# Redesigning an antibody against a bacterial heavy metal transport protein

The target is a heavy metal transport/detoxification protein from Tolumonas, or one domain of it. The site is a largely helical surface with adjoining loops.

Target sequence: MTTLHVPDMTCQHCVATITKLVQQADPQAQIQIDLSQHRVAVEGKLNNAELISLLEDAGYTPAEQ

Starting antibody Fv: VH: QVQLVQSGAEVKKPGASVKVSCKASGYTFTASIVNWVRQAPGQGLEWMGDILPKFGSAQYDKKFQGRVTMTRDTSISTAYMELSRLRSDDTAVYYCARLDYIGGGEDEVLVWGQGTTVTVSS VL: DIQMTQSPSFLSASVGDRVTITCRASQGISYYFAWYQQKPEKAPKRLIYAADILASGVPSRFSGSGSGTEFTLTISSLQPEDFATYYCQQESPFTSTFGQGTKLEIK

Predicted complex (target, then binder):
Amino acid sequence: MTTLHVPDMTCQHCVATITKLVQQADPQAQIQIDLSQHRVAVEGKLNNAELISLLEDAGYTPAEQ
Amino acid sequence: QVQLVQSGAEVKKPGASVKVSCKASGYTFTASIVNWVRQAPGQGLEWMGDILPKFGSAQYDKKFQGRVTMTRDTSISTAYMELSRLRSDDTAVYYCARLDYIGGGEDEVLVWGQGTTVTVSS
Amino acid sequence: DIQMTQSPSFLSASVGDRVTITCRASQGISYYFAWYQQKPEKAPKRLIYAADILASGVPSRFSGSGSGTEFTLTISSLQPEDFATYYCQQESPFTSTFGQGTKLEIK
Repeated sequence: MTTLHVPDMTCQHCVATITKLVQQADPQAQIQIDLSQHRVAVEGKLNNAELISLLEDAGYTPAEQ
Repeated sequence: QVQLVQSGAEVKKPGASVKVSCKASGYTFTASIVNWVRQAPGQGLEWMGDILPKFGSAQYDKKFQGRVTMTRDTSISTAYMELSRLRSDDTAVYYCARLDYIGGGEDEVLVWGQGTTVTVSS
Repeated sequence: DIQMTQSPSFLSASVGDRVTITCRASQGISYYFAWYQQKPEKAPKRLIYAADILASGVPSRFSGSGSGTEFTLTISSLQPEDFATYYCQQESPFTSTFGQGTKLEIK
């Protein structure tokens, strides 16, 4: 389980974009997103560094919690 | 400036394959999903699939499953779409497009390639 | 798969008219929804994203609304440059679908 703080995830289509990116990278991933807390939790094959790199490449600023 | 530049027009016979390239510039190529959309003459837009360049992971509309392959070469910032076993009803303009948002949802970056006309005729 | 059905398929209207185009989904949409404008021999241009947010540079006479299974695009006062074909689009985590299009022509 990787939990990230993503402060620039501020709207529902940001949620949709992040969900799409993670699920396309790992179709079996389980994703929980809390927009009010700017939190993304992912259970799957991607490790913390890979998830951070993926979201950074997409222009977000994730940080480990 | 953000650009997607596609390979030139192709004329193919039924049963052949076509591979269309889409070279990206002006942004980090691994940053967003590349979509492939086609449009037959006088018809609507048809989503074919997309690819995430960072991992090379692609997904396809069911209509094209088994005939389409989407790949990329990150060293030259280029995505590819290959369609096999061509039929006359595959005659269309094929577009690559970047339709994702970047960071915080502040700016929309919508970029379409110029289109590649593929004609399939006997 | 989610099917997207636009209505009407064809619309004839005059400059200054208010028009509404509807897109219905075969099941509820909880992800991305957008409206596109396409002129002959041009790539499509995004007008509305997230169902109701106007894309950058798009005139305020365009608006979008809706949720769930029914979405609308409204043009409050048609201008000569608005005669085009309009498409709706949805995206799920695994697929994307365009509506069949609505051709808007001058009366």

Numbering runs sequentially along each chain. Every structure and binding outcome here is computed, and none is measured.

## Round 1

Heavy-chain Gly103Leu accompanies light-chain Ala50Leu and Pro93Ile. The glycine grazes target Ala58, Gly59 and Tyr60, the alanine meets His13, and the proline meets Gln23.

The predicted effect on affinity is detrimental, so the starting design remains the running best. The isoleucine adds target Thr19, but light-chain Glu91 loses its salt bridge to target Lys20, possibly outweighing that gain.

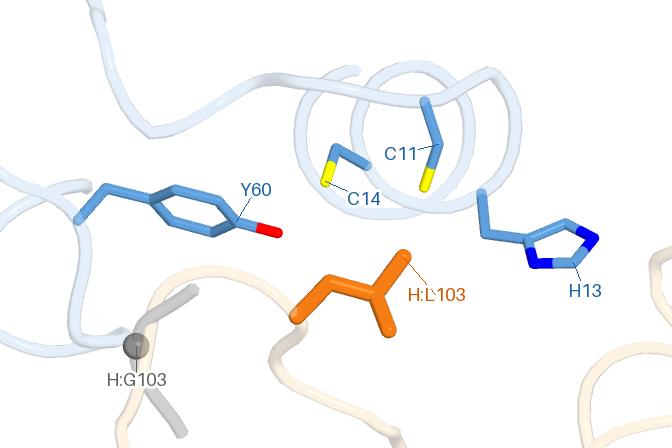
Heavy-chain Gly103Leu near target His13 and Tyr60, with the old binder overlaid on the new pose (old side chain gray, new orange, target blue). Here and below, any dashes link polar atoms that lie close in one sampled model; the text follows the consensus of the predictions, so the two can differ.

## Round 2

Heavy-chain Ser57Thr replaces a serine that hydrogen-bonds with target Gln24.

The variant is predicted to bind more strongly and becomes the running best. The hydrogen bonds persist, so threonine's added methyl may help by steadying the hydroxyl.

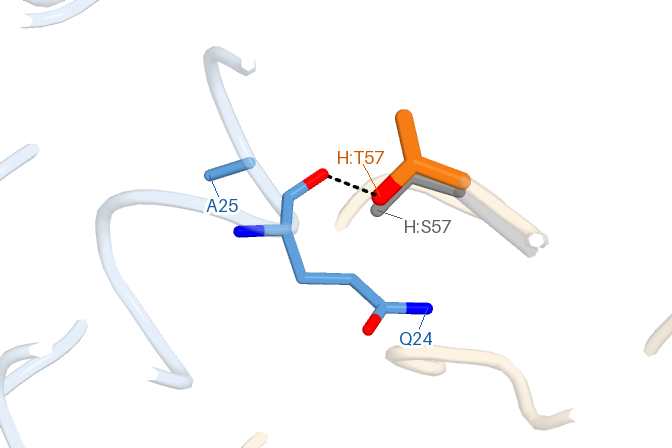
Heavy-chain Ser57Thr beside target Gln24 and Ala25.

## Round 3

The replacements are light-chain Pro93Glu and Phe94Met. The proline now rests on target Thr19 and bonds through its backbone to Lys20, while the phenylalanine lies against Gln23.

Should these be adopted, the target is expected to be held more weakly, so both are dropped. The new residues only brush the target, suggesting that flexible chains substitute poorly for these rings.

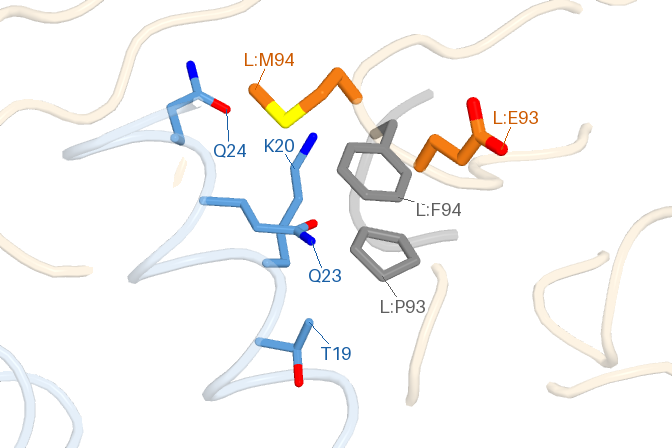
Light-chain Pro93Glu and Phe94Met near target Thr19, Lys20 and Gln23.

## Round 4

Heavy-chain Ile102Leu joins light-chain Tyr32Leu and Ser92Arg. The tyrosine contacts target His13 and Ala16 and bonds to the His13 backbone. The isoleucine skims target Ala58, and the serine Lys20.

Predicted binding is impaired, and the set is discarded. Heavy-chain Leu102 gains a backbone hydrogen bond to target Tyr60, but light-chain Leu32 lacks the tyrosine's bond, a possible cause.

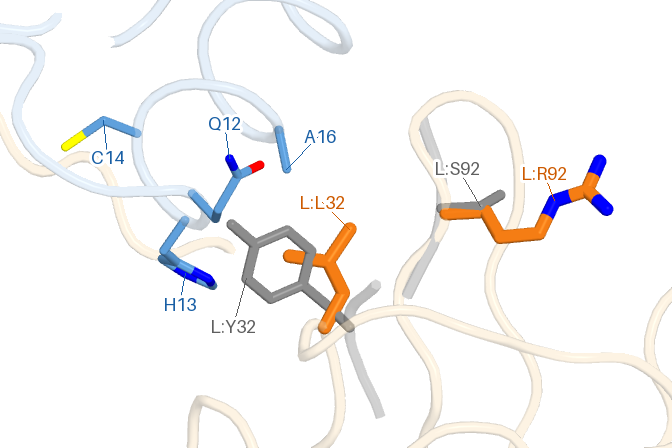
Light-chain Tyr32Leu and Ser92Arg with target His13 and Ala16.

## Round 5

Heavy-chain Asp50Tyr replaces an aspartate that forms a salt bridge with target Lys20 and a hydrogen bond with Gln24.

The computed effect on affinity is detrimental, and aspartate stays. Tyrosine lies against target Gln24 and bonds to its backbone, but leaving Lys20 without its charge partner probably costs more.

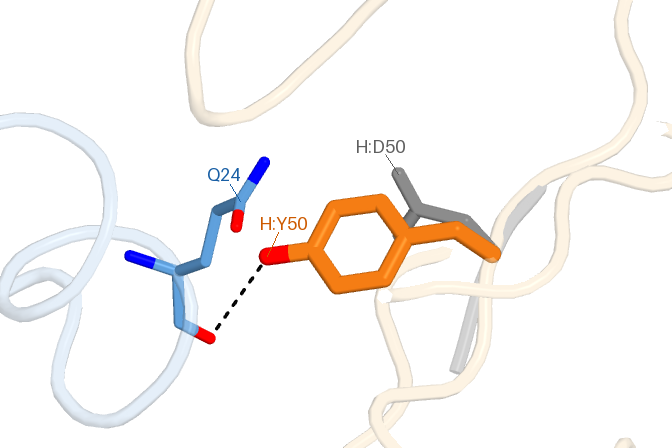
Heavy-chain Asp50Tyr beside target Gln24, with the old binder overlaid.

## Round 6

Heavy-chain Leu52Phe alters a residue nestled against target Gln24, Ala25 and Leu54.

The variant is predicted to bind far more weakly than the running best and is rejected. The ring reaches target Leu21, while nearby heavy-chain residues lose contacts with target Leu46, Ser53 and Asp57. Its bulk may displace them.

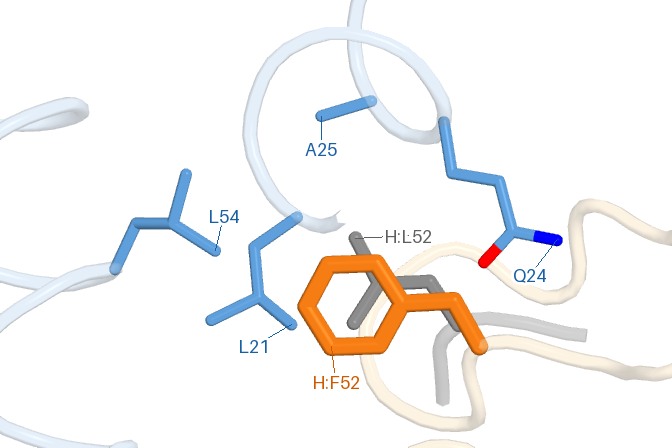
Heavy-chain Leu52Phe among target Leu21, Gln24, Ala25 and Leu54.

## Round 7

Heavy-chain Thr57Gly accompanies light-chain Tyr32Asn and Glu91Ser. The threonine bonds with target Gln24, the tyrosine covers His13 and Ala16, and the glutamate currently has no stable partner.

Should these be adopted, the target is expected to be held much more weakly, so none is kept. Asparagine bonds to target His13 and serine to Lys20, apparently too little to repay the lost aromatic packing and threonine hydroxyl.

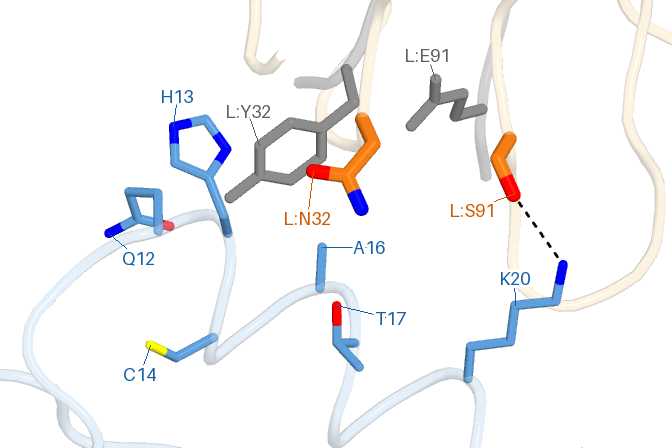
Light-chain Tyr32Asn and Glu91Ser near target His13, Ala16 and Lys20.

## Round 8

Heavy-chain Thr57Ser and Glu106Lys join light-chain Phe94Leu. The threonine engages target Gln24, the phenylalanine touches Gln23, and the glutamate makes no lasting contact.

Modelled binding is impaired, and the running best stands. The contacts are unchanged and offer no explanation, although undoing round 2 plausibly contributes.

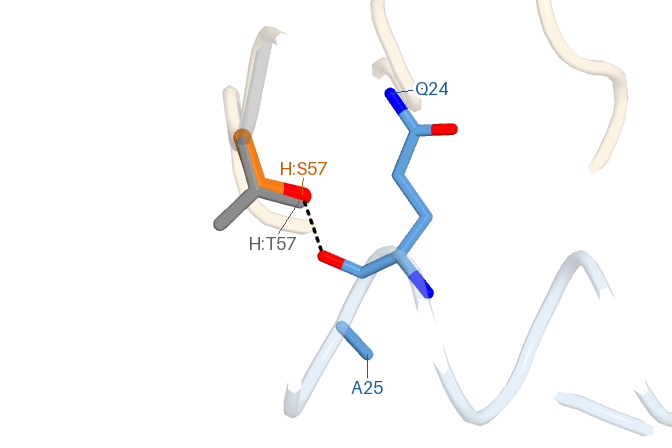
Heavy-chain Thr57Ser beside target Gln24 and Ala25.

## Round 9

Heavy-chain Thr57Ile exchanges the threonine bonded to target Gln24 for another branched residue.

The predicted effect on affinity is strongly detrimental, and threonine stays. Isoleucine touches target Ala25 but loses the bond to the Gln24 backbone, suggesting that branching helps only alongside a hydroxyl.

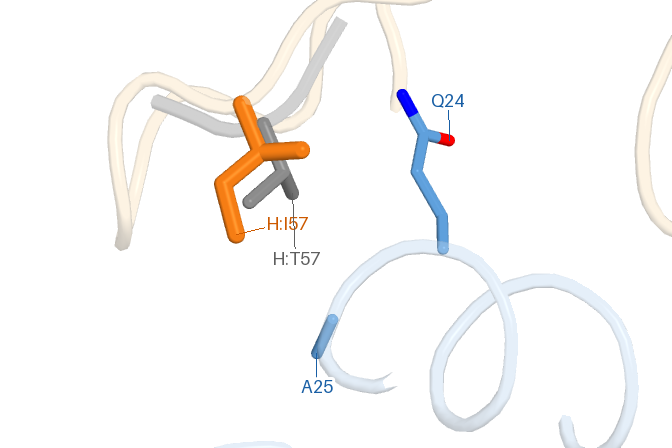
Heavy-chain Thr57Ile beside target Gln24 and Ala25.

## Round 10

Heavy-chain Tyr101Leu replaces a residue that leans on target His13 and bonds through its backbone to Thr17.

The variant is expected to bind on par with the running best, which is retained. Leucine makes no persistent contact, so the tyrosine's interactions may contribute little.

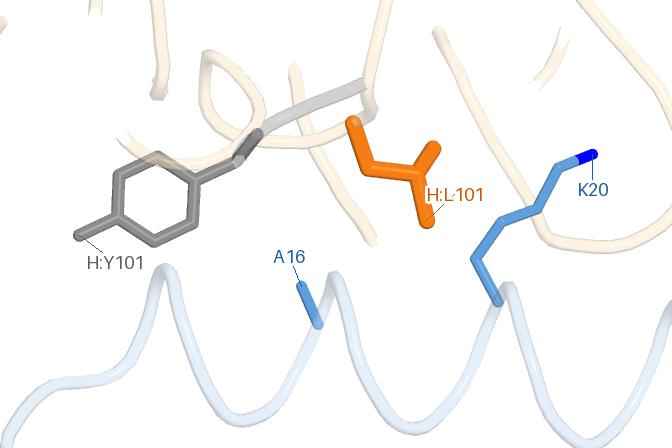
Heavy-chain Tyr101Leu near target Ala16 and Lys20, with the old binder overlaid.

## Round 11

Heavy-chain Thr30His and Tyr101Glu accompany light-chain Tyr32Ser. The threonine bonds to target Asp57, and both tyrosines touch His13.

Should these be adopted, the predicted hold on the target is far weaker, so all are discarded. Histidine and glutamate preserve their predecessors' contacts, but serine gives up packing against target His13 and Ala16. Heavy-chain packing on target Ser53 and Leu54 also recedes, and either loss could matter.

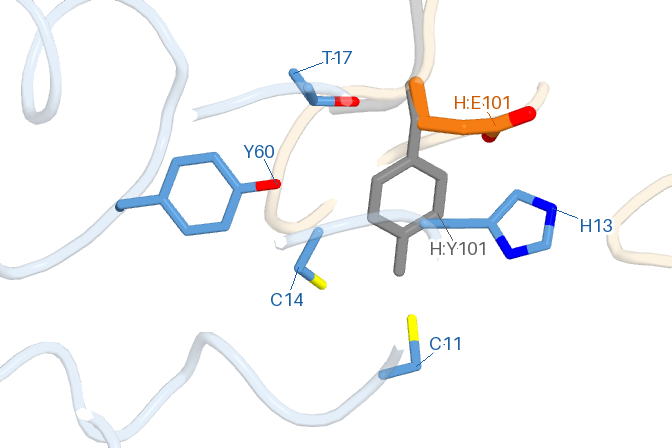
Heavy-chain Tyr101Glu near target His13, Thr17 and Tyr60.

## Round 12

Heavy-chain Ile33Tyr and Tyr101Gly join light-chain Tyr32Leu. The isoleucine sits against target Lys20, Leu21 and Gln24, while both tyrosines meet His13.

Predicted binding is severely impaired, and the set is rejected. No reliable pose emerges, so crowding by the new tyrosine is only a conjecture.

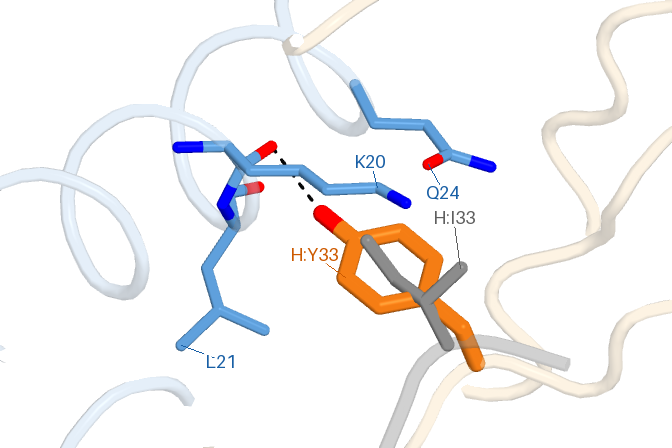
Heavy-chain Ile33Tyr with target Lys20, Leu21 and Gln24.

## Round 13

Heavy-chain Leu52Gln puts an amide where leucine contacts target Gln24, Ala25 and Leu54.

The computed effect on affinity is strongly detrimental, and leucine stays. Glutamine trades that packing for hydrogen bonds to target Gln24 and the Leu21 backbone. Together with round 6, this suggests a position suited to a medium-sized nonpolar residue.

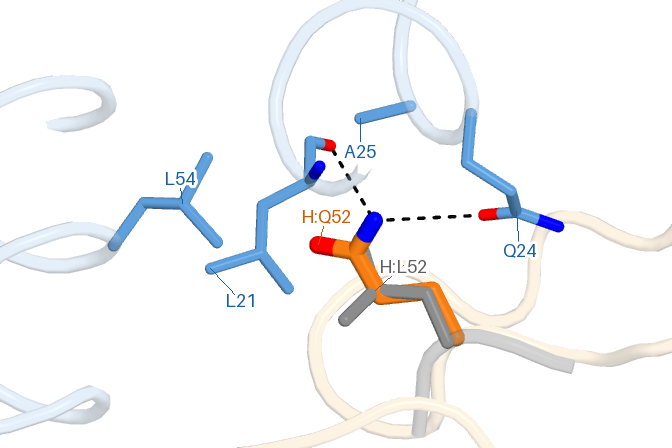
Heavy-chain Leu52Gln among target Leu21, Gln24, Ala25 and Leu54.

## Round 14

The replacements are heavy-chain Thr30Ser and Asp107Gly. The threonine bonds to target Asp57, and the aspartate has no regular target partner.

The variant is predicted to bind more strongly and becomes the running best. Serine keeps the bond, while heavy-chain Tyr101 gains packing on target Thr17 and light-chain Tyr31 on target Gln12. Glycine may let its loop settle differently, but neither replacement is tested alone.

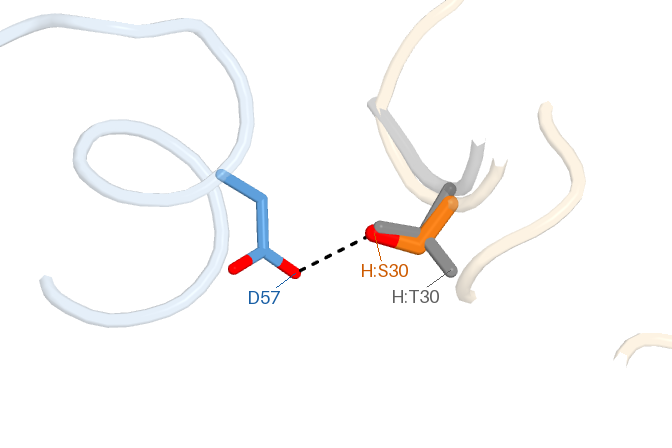
Heavy-chain Thr30Ser beside target Asp57.

## Round 15

Heavy-chain Asp50Tyr and Tyr101Phe accompany light-chain Glu91Asp. The original aspartate engages target Lys20 and Gln24, the tyrosine touches His13 and Thr17, and the glutamate lacks a stable contact.

With these adopted, the target is expected to be held more tightly, and all are carried forward. Heavy-chain Phe101 settles against target Thr17, Leu21 and Ala58, and heavy-chain Tyr50 against target Gln24. Light-chain Asp91 takes over the salt bridge to target Lys20, plausibly supplying what round 5 lacks. A replacement's value can thus depend on its companions.

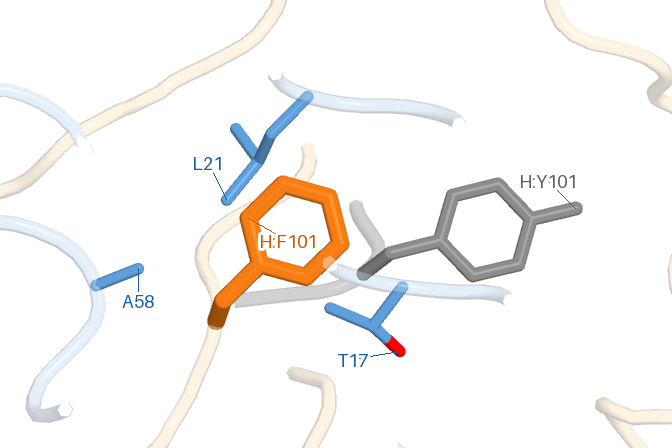
Heavy-chain Tyr101Phe near target Thr17, Leu21 and Ala58, with the old binder overlaid.

## Round 16

Heavy-chain Tyr50Asp and Glu106Ser join light-chain Phe94Thr. The tyrosine engages target Gln24, the phenylalanine spans Gln23 and Pro27, and the glutamate has no lasting contact.

Modelled binding is impaired, and the running best stands. Aspartate bonds to target Gln24 without regaining its salt bridge, and threonine disengages. Losing the two rings' packing is a likely cause.

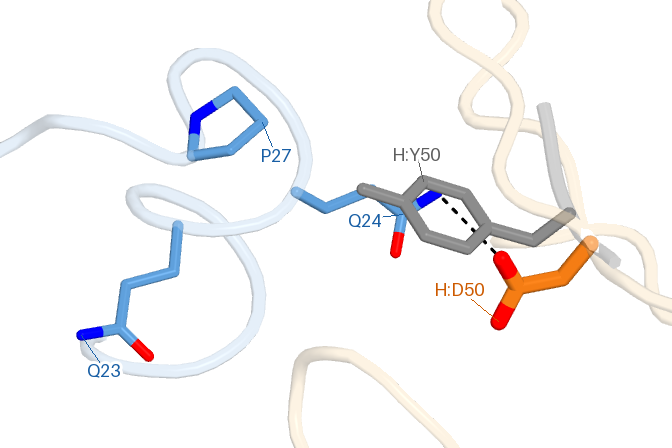
Heavy-chain Tyr50Asp near target Gln23, Gln24 and Pro27.

## Round 17

The replacements are heavy-chain Tyr50Thr, Phe55Tyr and Glu106Tyr. The original tyrosine meets target Gln24, the phenylalanine covers Ala25, Leu46, Glu50 and Leu54, and the glutamate remains unengaged.

The predicted effect on affinity is detrimental, and none is kept. Heavy-chain Tyr55 bonds to the target Glu50 backbone but leaves Ala25 and Leu46, while threonine bonds to Gln24 without packing against it. These polar contacts probably fail to repay the lost packing.

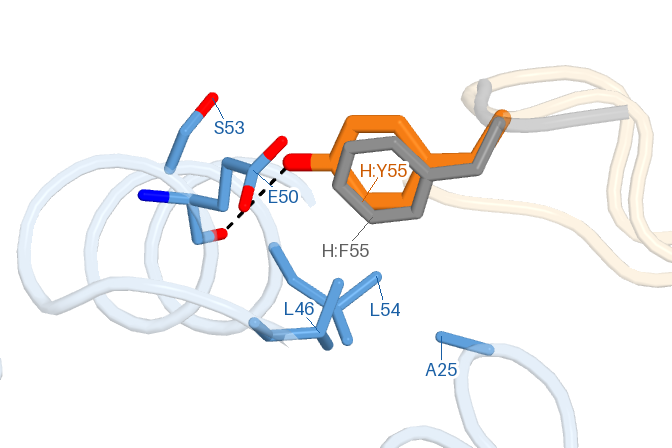
Heavy-chain Phe55Tyr among target Ala25, Leu46, Glu50 and Leu54.

## The resulting design

The overall best comes from round 15. It carries heavy-chain Thr30Ser, Asp50Tyr, Ser57Thr, Tyr101Phe and Asp107Gly, plus light-chain Glu91Asp. Its interface is confidently modelled, and its predicted binding is far better than the starting design's.

Final sequence: VH: QVQLVQSGAEVKKPGASVKVSCKASGYTFSASIVNWVRQAPGQGLEWMGYILPKFGTAQYDKKFQGRVTMTRDTSISTAYMELSRLRSDDTAVYYCARLDFIGGGEGEVLVWGQGTTVTVSS VL: DIQMTQSPSFLSASVGDRVTITCRASQGISYYFAWYQQKPEKAPKRLIYAADILASGVPSRFSGSGSGTEFTLTISSLQPEDFATYYCQQDSPFTSTFGQGTKLEIK

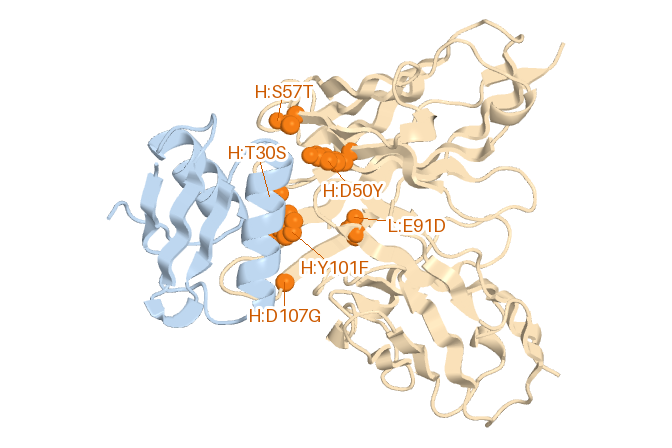
The final complex, with the target pale blue, the binder pale orange and changed side chains as orange spheres.

## What the target wants

The predictions favor a heavy chain that surrounds target Gln24 and Ala25 with a medium-sized nonpolar residue at 52, phenylalanine at 55 and threonine's branched, hydroxyl-bearing side chain at 57. In the best model, heavy-chain Lys54 also pairs with target Asp57, and heavy-chain Phe101 covers target Leu21 and Ala58. Tyrosine at heavy-chain 50 appears favorable when another acid, here light-chain Asp91, pairs with target Lys20.

The predictions also favor keeping the rings of light-chain Tyr32, Pro93 and Phe94, although that evidence comes only from combined replacements. They disfavor a bulkier or polar residue at heavy-chain 52, removing the hydroxyl at heavy-chain 57, and leaving target Lys20 without a charge partner.